The starting design was a 67-residue minibinder with one helix and four strands. It had no well-defined position on its target, a GYD domain-containing protein, so none of its contacts could be assigned reliably. All structures and binding effects described here were computed, not measured.

Target sequence: MTTYIMLANWTDKGVHAVKDSPRRLDAAKKALKDMDGEFKSFFLTMGQYDIVAVYEAPDDAVAARFNLQLGMMGNIRTRTLKAFPEAAYREIINSLG

Starting binder sequence: GTIIIDVDEDDDPLTMAEKAVEEIEAALKDNDPDLFILDINDDGSVTLTFEDKDGNEVTRTFEFRRR

Here is the predicted structure of the unmutated complex.
Amino acid sequence: MTTYIMLANWTDKGVHAVKDSPRRLDAAKKALKDMDGEFKSFFLTMGQYDIVAVYEAPDDAVAARFNLQLGMMGNIRTRTLKAFPEAAYREIINSLG
Amino acid sequence: GTIIIDVDEDDDPLTMAEKAVEEIEAALKDNDPDLFILDINDDGSVTLTFEDKDGNEVTRTFEFRRR
Repeated sequence: MTTYIMLANWTDKGVHAVKDSPRRLDAAKKALKDMDGEFKSFFLTMGQYDIVAVYEAPDDAVAARFNLQLGMMGNIRTRTLKAFPEAAYREIINSLG
Repeated sequence: GTIIIDVDEDDDPLTMAEKAVEEIEAALKDNDPDLFILDINDDGSVTLTFEDKDGNEVTRTFEFRRR
């Protein structure tokens, strides 16, 4: 399992129907679960992004599939980062020698 | 590098996503990257940034073209 951070903004379409946002989130959670992934955190945010979410997926291809399916619906635009939780972060730093 | 993904006029968003996934999986197949950044851009294009097996940072942009 690999961790990803999704940074998202609503498109014009997405904000126009923003009352559907919780239903869209519930659908996204189900779709990710069907791909053997799981949301870990979700935030409505103030500032540059509208939504910040943390999720797990088996690998980068699954994460790409999930994000592409969301993006093709036309409600959000995203930047998704592969992320290392603290334990993995410490292992990576210790491996530098 | 830009990769063109040909889509048919009647392709729905899921089918378009599946075509893009095939290209992304191909780009990742012989690479096991620690670096991975995926953008769904404002114009609908997709940008993948990753580290190839030789340690080089590679950026691939996937654009959809209707036929």

## Variant 1: positions 21, 36 and 46

A binder with leucine in place of Val21 and tryptophan in place of both Phe36 and Val46 scored below the starting design. Three larger hydrophobic side chains left its placement uncertain, so no contacts explained the decline. The starting design remained the current lead.

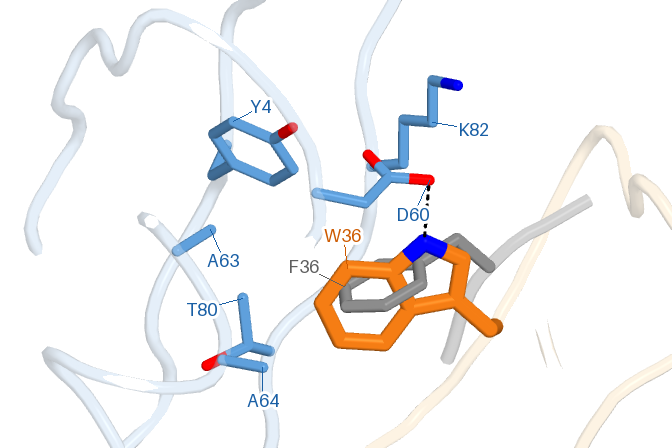
Tryptophan in place of Phe36, with the old side chain gray, the new one orange, and target residues including Tyr4, Asp60 and Lys82 blue. In every panel, a dashed line is a polar contact in that particular model; a bond that most other predictions lack is treated as absent in the text.

## Variant 2: positions 24, 37 and 40

Leucine in place of Ile24, glutamine in place of Ile37 and threonine in place of Ile40 came out behind in the prediction and were dropped. The second strand became more polar, but neither design had a dependable interface from which to infer a cause.

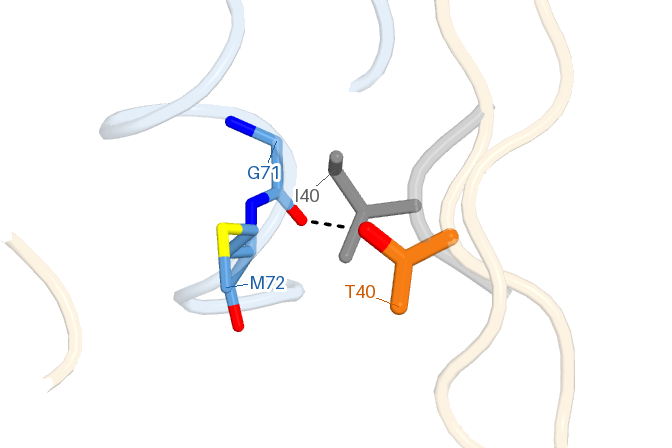
Threonine in place of Ile40 near target Gly71 and Met72, with the old binder laid onto the new pose.

## Variant 3: positions 21, 25, 36 and 42

With leucine in place of Val21, glutamine in place of Glu25, tryptophan in place of Phe36 and glutamate in place of Asp42, the modelled interaction got stronger. The binder now took a definite position. From its helix, Leu21 lay against target Ala64, Arg65 and Leu68, while Gln25 grazed target Ala61. On the second strand, Trp36 met target Tyr4 and Asp60, hydrogen bonding to the latter. In a loop, Glu42 touched target Thr11, formed a salt bridge with target Arg77 and hydrogen bonded to the backbone of target Asp12, despite their like charges.

Leu21 and Trp36 had not anchored variant 1, which suggested that their value depended on the accompanying residues. All four edits passed into the current lead.

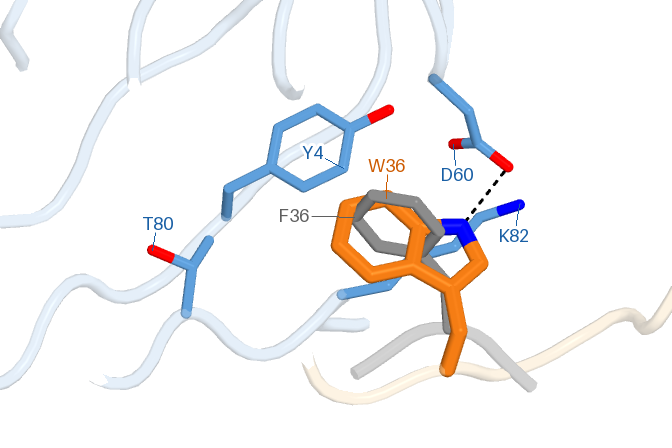
Tryptophan in place of Phe36, with target Tyr4, Asp60, Thr80 and Lys82.

## Variant 4: positions 13, 20, 21 and 39

Valine in place of Pro13, isoleucine in place of Ala20, glutamine in place of Leu21 and tryptophan in place of Asp39 scored far below the current lead. Previously, Pro13 had contacted target Met72 and Met73, Ala20 and Leu21 had shared target Leu68, and Asp39 had formed a salt bridge with target Arg79. The variant had no settled position and was discarded. A polar amide at a hydrophobic contact and the removal of a charge pair were both plausible causes.

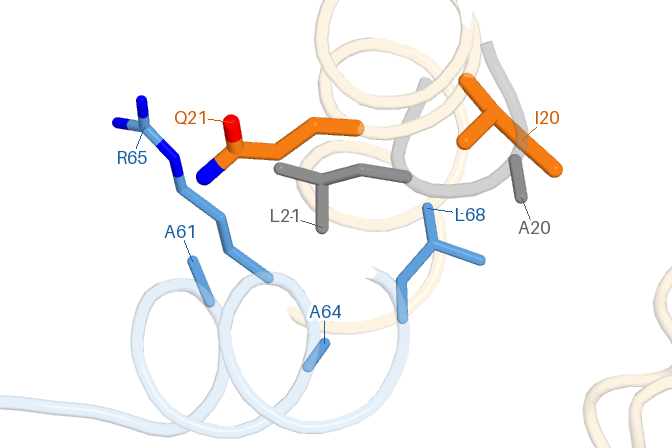
Glutamine in place of Leu21 and isoleucine in place of Ala20, with target Ala61, Ala64, Arg65 and Leu68.

## Variant 5: positions 35 and 40

Alanine in place of Leu35 and proline in place of Ile40 were together predicted to be helpful, and both were kept. The binder shifted on the target. Leu35 had touched target Phe84, whereas Ala35 met target Leu81. Ile40 had contacted target Leu68, Gly71, Met72 and Thr78, whereas Pro40 rested against target Gly71 and Arg77. Proline has no amide hydrogen, and this position's backbone hydrogen bond to target Thr78 disappeared.

On the helix, Pro13 and Leu14 lost their contacts, but Ala17 reached target Met72 and Gln25 hydrogen bonded to the backbone of target Ala61. The new arrangement apparently outweighed its costs, including the approach of binder Asp32 to the like-charged target Asp60.

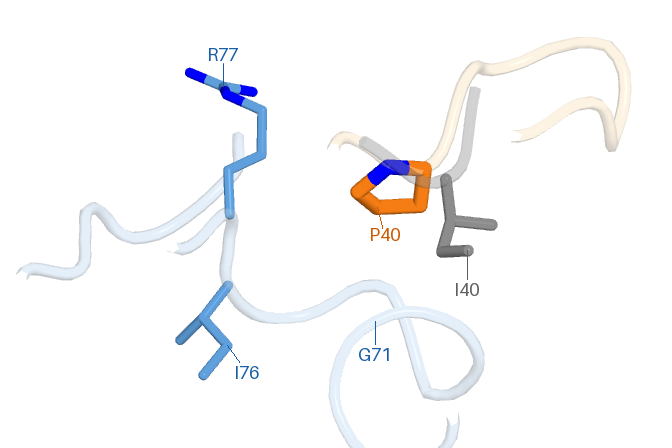
Proline in place of Ile40 near target Gly71, Ile76 and Arg77, with the old binder laid onto the new pose.

## Variant 6: positions 13, 17, 25 and 38

The variant with serine in place of both Pro13 and Gln25, leucine in place of Ala17 and alanine in place of Leu38 was inferior by the score. Leu17 added a contact with target Gln69, but Ser25 lost the hydrogen bond to target Ala61. Ala38 still touched target Asn67 and kept a backbone bond to target Thr78, yet no longer reached target Leu68. Elsewhere, a few contacts formed, while binder Glu18 and Leu21 both parted from target Arg65. The shorter side chains probably gave up more than was gained, and the edits were dropped.

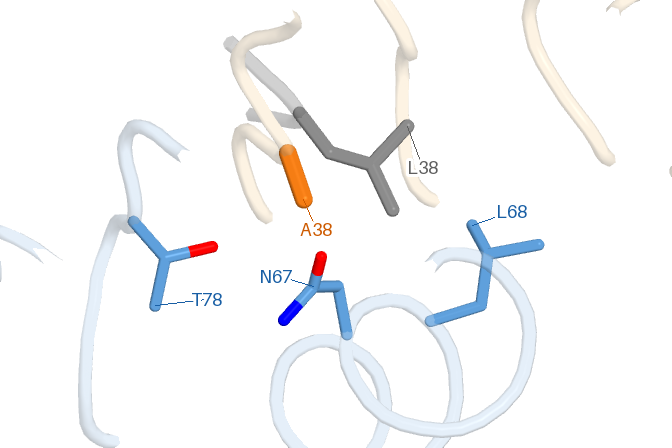
Alanine in place of Leu38, with target Asn67, Leu68 and Thr78.

## Variant 7: positions 18, 35 and 38

Proline in place of Glu18, valine in place of Ala35 and arginine in place of Leu38 made the modelled interaction much weaker. The binder could no longer be placed reliably, and the current lead stood. Proline removed the salt bridge to target Arg65 and may have distorted the helix. Valine added bulk where alanine had met target Leu81, and arginine put a charge where leucine had covered target Leu68.

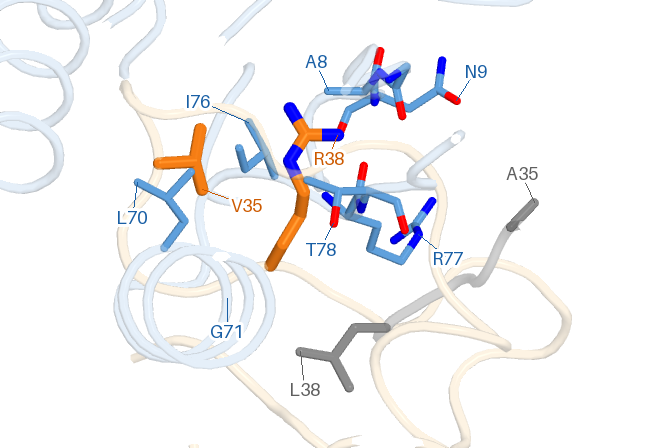
Arginine in place of Leu38 and valine in place of Ala35, laid onto the earlier pose, with target residues including Leu70, Gly71 and Thr78.

## Variant 8: position 46

Tryptophan in place of Val46 scored above the current lead and was carried forward. From the third strand, valine had reached only target Leu68, whereas the broad indole ring also covered target Gly71 and Met72. Glycine leaves room on a helix surface, and the ring probably filled that space between two hydrophobic side chains. The same edit had appeared in variant 1, so its benefit seemed to require a binder already positioned to use it.

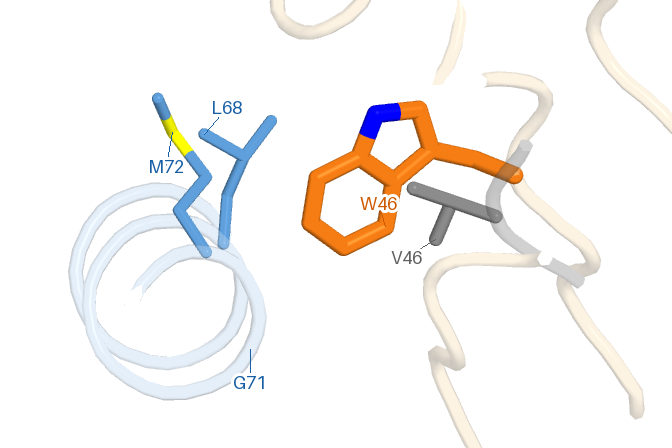
Tryptophan in place of Val46, with target Leu68, Gly71 and Met72.

## Variant 9: positions 21, 31 and 36

Valine in place of Leu21, glycine in place of Asn31 and arginine in place of Trp36 came out far behind in the prediction. In the current lead, Trp36 lay among target Tyr4, Asp60, Ala63, Thr80 and Lys82, with a hydrogen bond to target Asn67 and a backbone bond to target Thr80. Arginine probably could not reproduce that fit. Valine also shortened a helix contact, and glycine may have loosened the helix end, although Asn31 had made no lasting contact. No clear interface survived, and the edits were rejected.

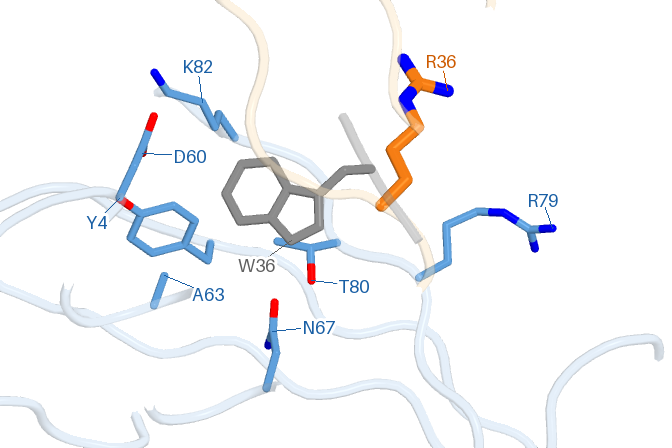
Arginine in place of Trp36, laid onto the earlier pose, with target residues including Tyr4, Asp60 and Asn67.

## Variant 10: positions 28, 34, 35 and 37

Aspartate in place of Leu28, tryptophan in place of Asp34, glutamate in place of Ala35 and arginine in place of Ile37 were predicted to be very harmful. Leu28 had only brushed target Asp60 and Ala64, but Asp34 had shared a backbone hydrogen bond with target Lys82, and Ala35 and Ile37 had flanked target Leu81 and Arg79. The new charges would have faced like charges or a leucine, which may explain why the binder lost its position. None was kept.

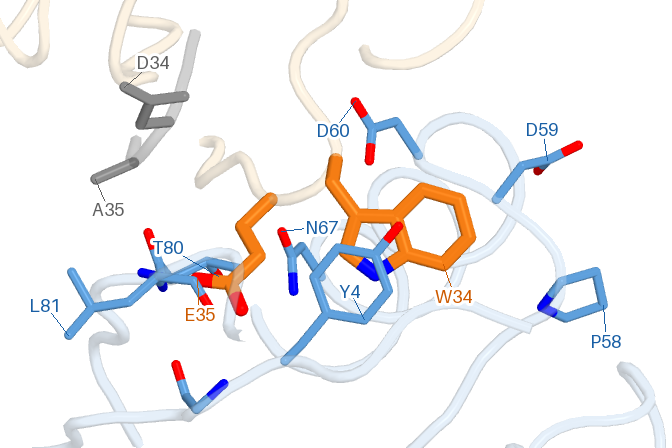
Tryptophan in place of Asp34 and glutamate in place of Ala35, laid onto the earlier pose, with target residues including Tyr4, Asp60 and Leu81.

## Variant 11: positions 21 and 32

With lysine in place of Leu21 and asparagine in place of Asp32, the variant scored far below the current lead. Asparagine removed a like charge near target Asp60, but also the salt bridge to target Lys82. Lysine brought a positive charge to the largely hydrophobic contact beside target Arg65. Either edit could have caused the uncertain placement that followed, and both were dropped.

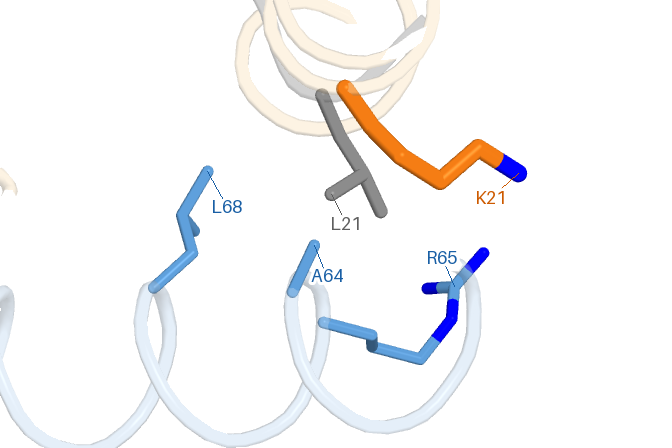
Lysine in place of Leu21, laid onto the earlier pose, with target Ala64, Arg65 and Leu68.

## Variant 12: positions 3 and 36

Glutamate in place of Ile3 and leucine in place of Trp36 gave a variant far inferior by the score. It lacked a dependable interface and was set aside. Leucine offered neither tryptophan's broad ring nor a side-chain hydrogen bond to target Asn67. Ile3 had no regular target contact, but a charge in the first strand might have disturbed the binder's own fold.

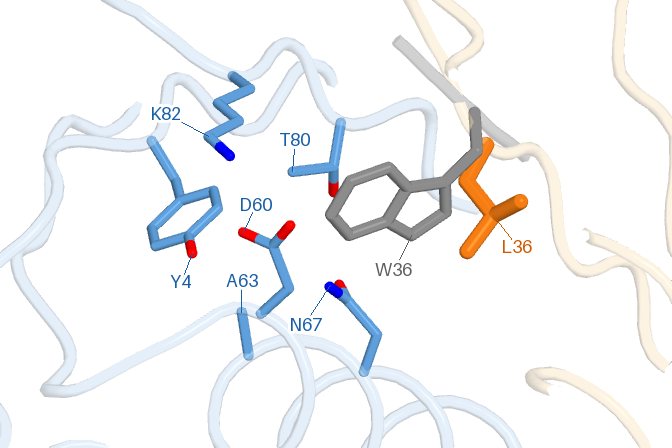
Leucine in place of Trp36, with target residues including Tyr4, Asp60 and Asn67.

## Variant 13: positions 21, 36 and 46

Glycine in place of Leu21, leucine in place of Trp36 and tyrosine in place of Trp46 greatly weakened the modelled interaction. Each edit shrank a side chain that had spanned several target residues, and glycine also tends to destabilize helices. Reduced packing probably explained the loss of a defined position. The current lead was unchanged.

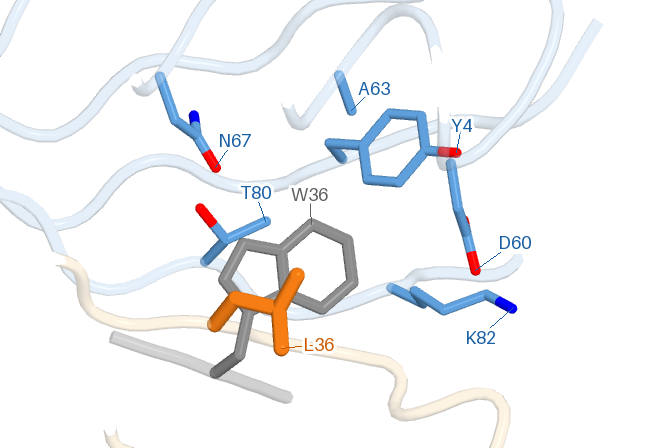
Leucine in place of Trp36, laid onto the earlier pose, with target residues including Tyr4, Ala63 and Thr80.

## Variant 14: positions 21, 28, 33 and 38

Tyrosine in place of Leu21, glutamine in place of Leu28, isoleucine in place of Pro33 and glutamate in place of Leu38 finished far behind in the prediction. Leu28 and Pro33 had made only glancing contacts, so the other edits were likelier causes. Tyrosine may have crowded the target helix, and glutamate would have put a charge against target Leu68. The variant found no clear position and was discarded.

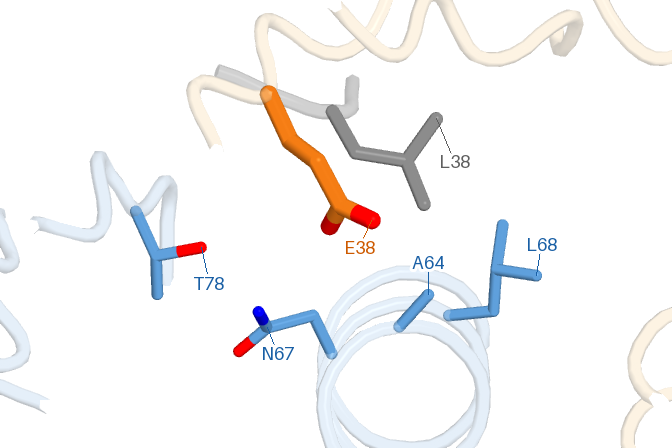
Glutamate in place of Leu38, with target Ala64, Asn67, Leu68 and Thr78.

## Variant 15: position 40

Glutamine in place of Pro40 was predicted to be very harmful. Proline had nestled against target Gly71, with its backbone hydrogen bonded to target Arg77, and this single edit left the whole interface uncertain. Since glutamine could in principle make the same backbone bond, proline's compact shape or rigidity probably mattered. Pro40 stayed.

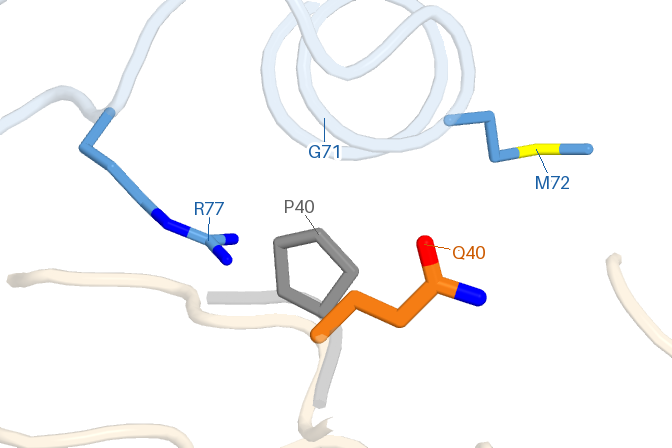
Glutamine in place of Pro40, laid onto the earlier pose, with target Gly71, Met72 and Arg77.

## Variant 16: positions 14, 16 and 30

The variant with glutamate in place of Leu14, arginine in place of Met16 and alanine in place of Asp30 was superior by the score and became the current lead. None of these helix positions consistently touched the target before or after, so contacts did not explain the gain. A more polar surface or alanine's preference for helices may have suited the binder itself.

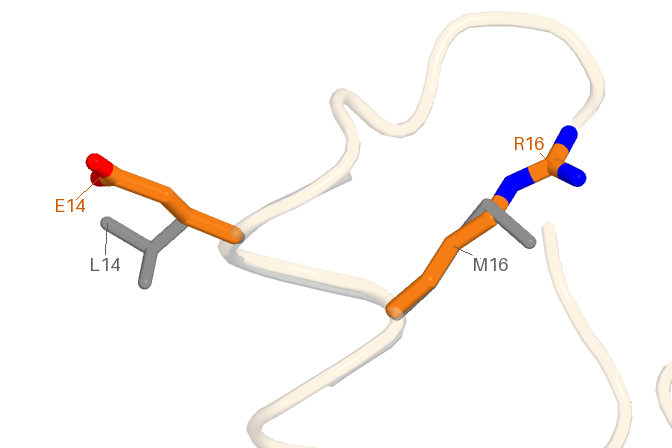
Glutamate in place of Leu14 and arginine in place of Met16, with no target residue close enough to draw.

## Variant 17: positions 25, 28, 33 and 35

Arginine in place of Gln25, asparagine in place of Leu28, glutamine in place of Pro33 and valine in place of Ala35 scored far below the current lead. Gln25 had hydrogen bonded to the backbone of target Ala61, Ala35 had fitted against target Leu81, and the other two had skimmed the target. As in variant 7, valine at position 35 accompanied an unresolved interface, although neither variant isolated its effect. The edits were dropped.

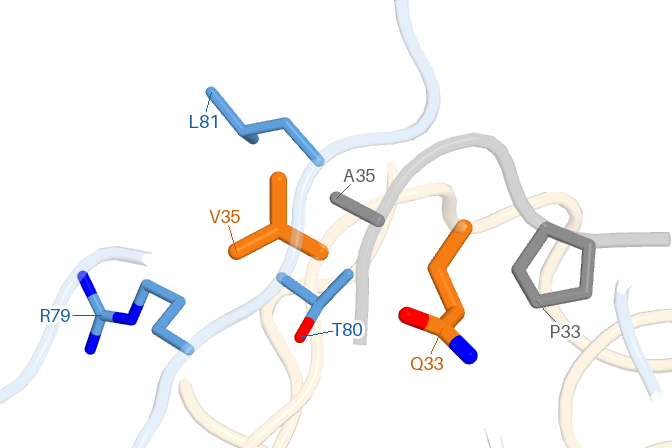
Valine in place of Ala35 and glutamine in place of Pro33, with target Arg79, Thr80 and Leu81.

## Variant 18: positions 6, 9 and 60

Glutamate in place of both Asp6 and Arg60, with alanine in place of Glu9, came out ahead in the prediction, and all three edits were kept. These binder positions lay in the first strand, the fourth strand and a loop, respectively. Neither old nor new residues made persistent target contacts, leaving the gain unexplained.

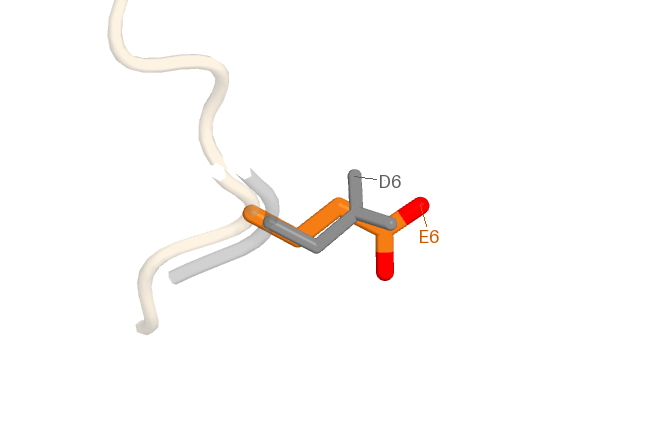
Glutamate in place of Asp6, with no target residue close enough to draw.

## The final design and its interface

Variant 18 was the best design overall. It scored far above the starting design and had a confidently predicted interface.

Final binder sequence: GTIIIEVDADDDPETRAEKALEEIQAALKANDPDAWILDPNEDGSWTLTFEDKDGNEVTETFEFRRR

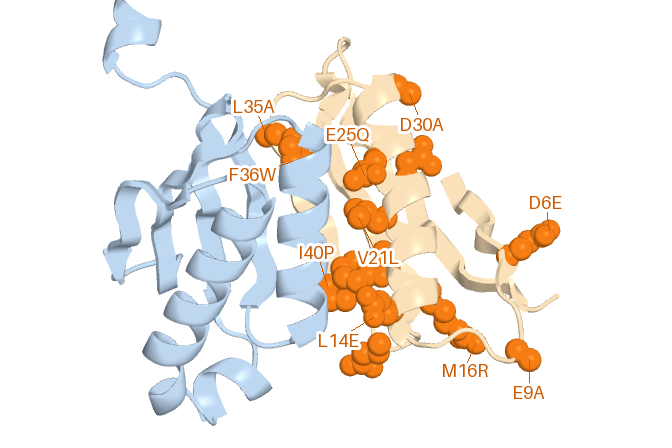
The whole final complex, with the target pale blue, the binder pale orange and side chains that differ from the start as orange spheres.

The predictions favored a binder that paired its backbone with the target strand at Thr80 and Lys82 while covering the neighboring target helix with hydrophobic side chains. They favored tryptophan at binder position 36, for broad packing and a hydrogen bond to target Asn67, and at position 46, to span target Leu68, Gly71 and Met72. Leucine suited positions 21 and 38, a small alanine suited position 35, and proline suited position 40. Around this core, binder Glu18, Asp32 and Asp39 paired with target Arg65, Lys82 and Arg77, respectively, and binder Gln25 hydrogen bonded to the backbone of target Ala61.

Only Trp46 and Pro40 were tested by single edits, so the other preferences were inferred from contacts and combined edits. Within that limit, the predictions disfavored shrinking the large hydrophobic side chains, putting charges at positions 21, 35, 36 or 38, removing the acidic partners of the target's basic residues, and exchanging Pro40 for a flexible glutamine.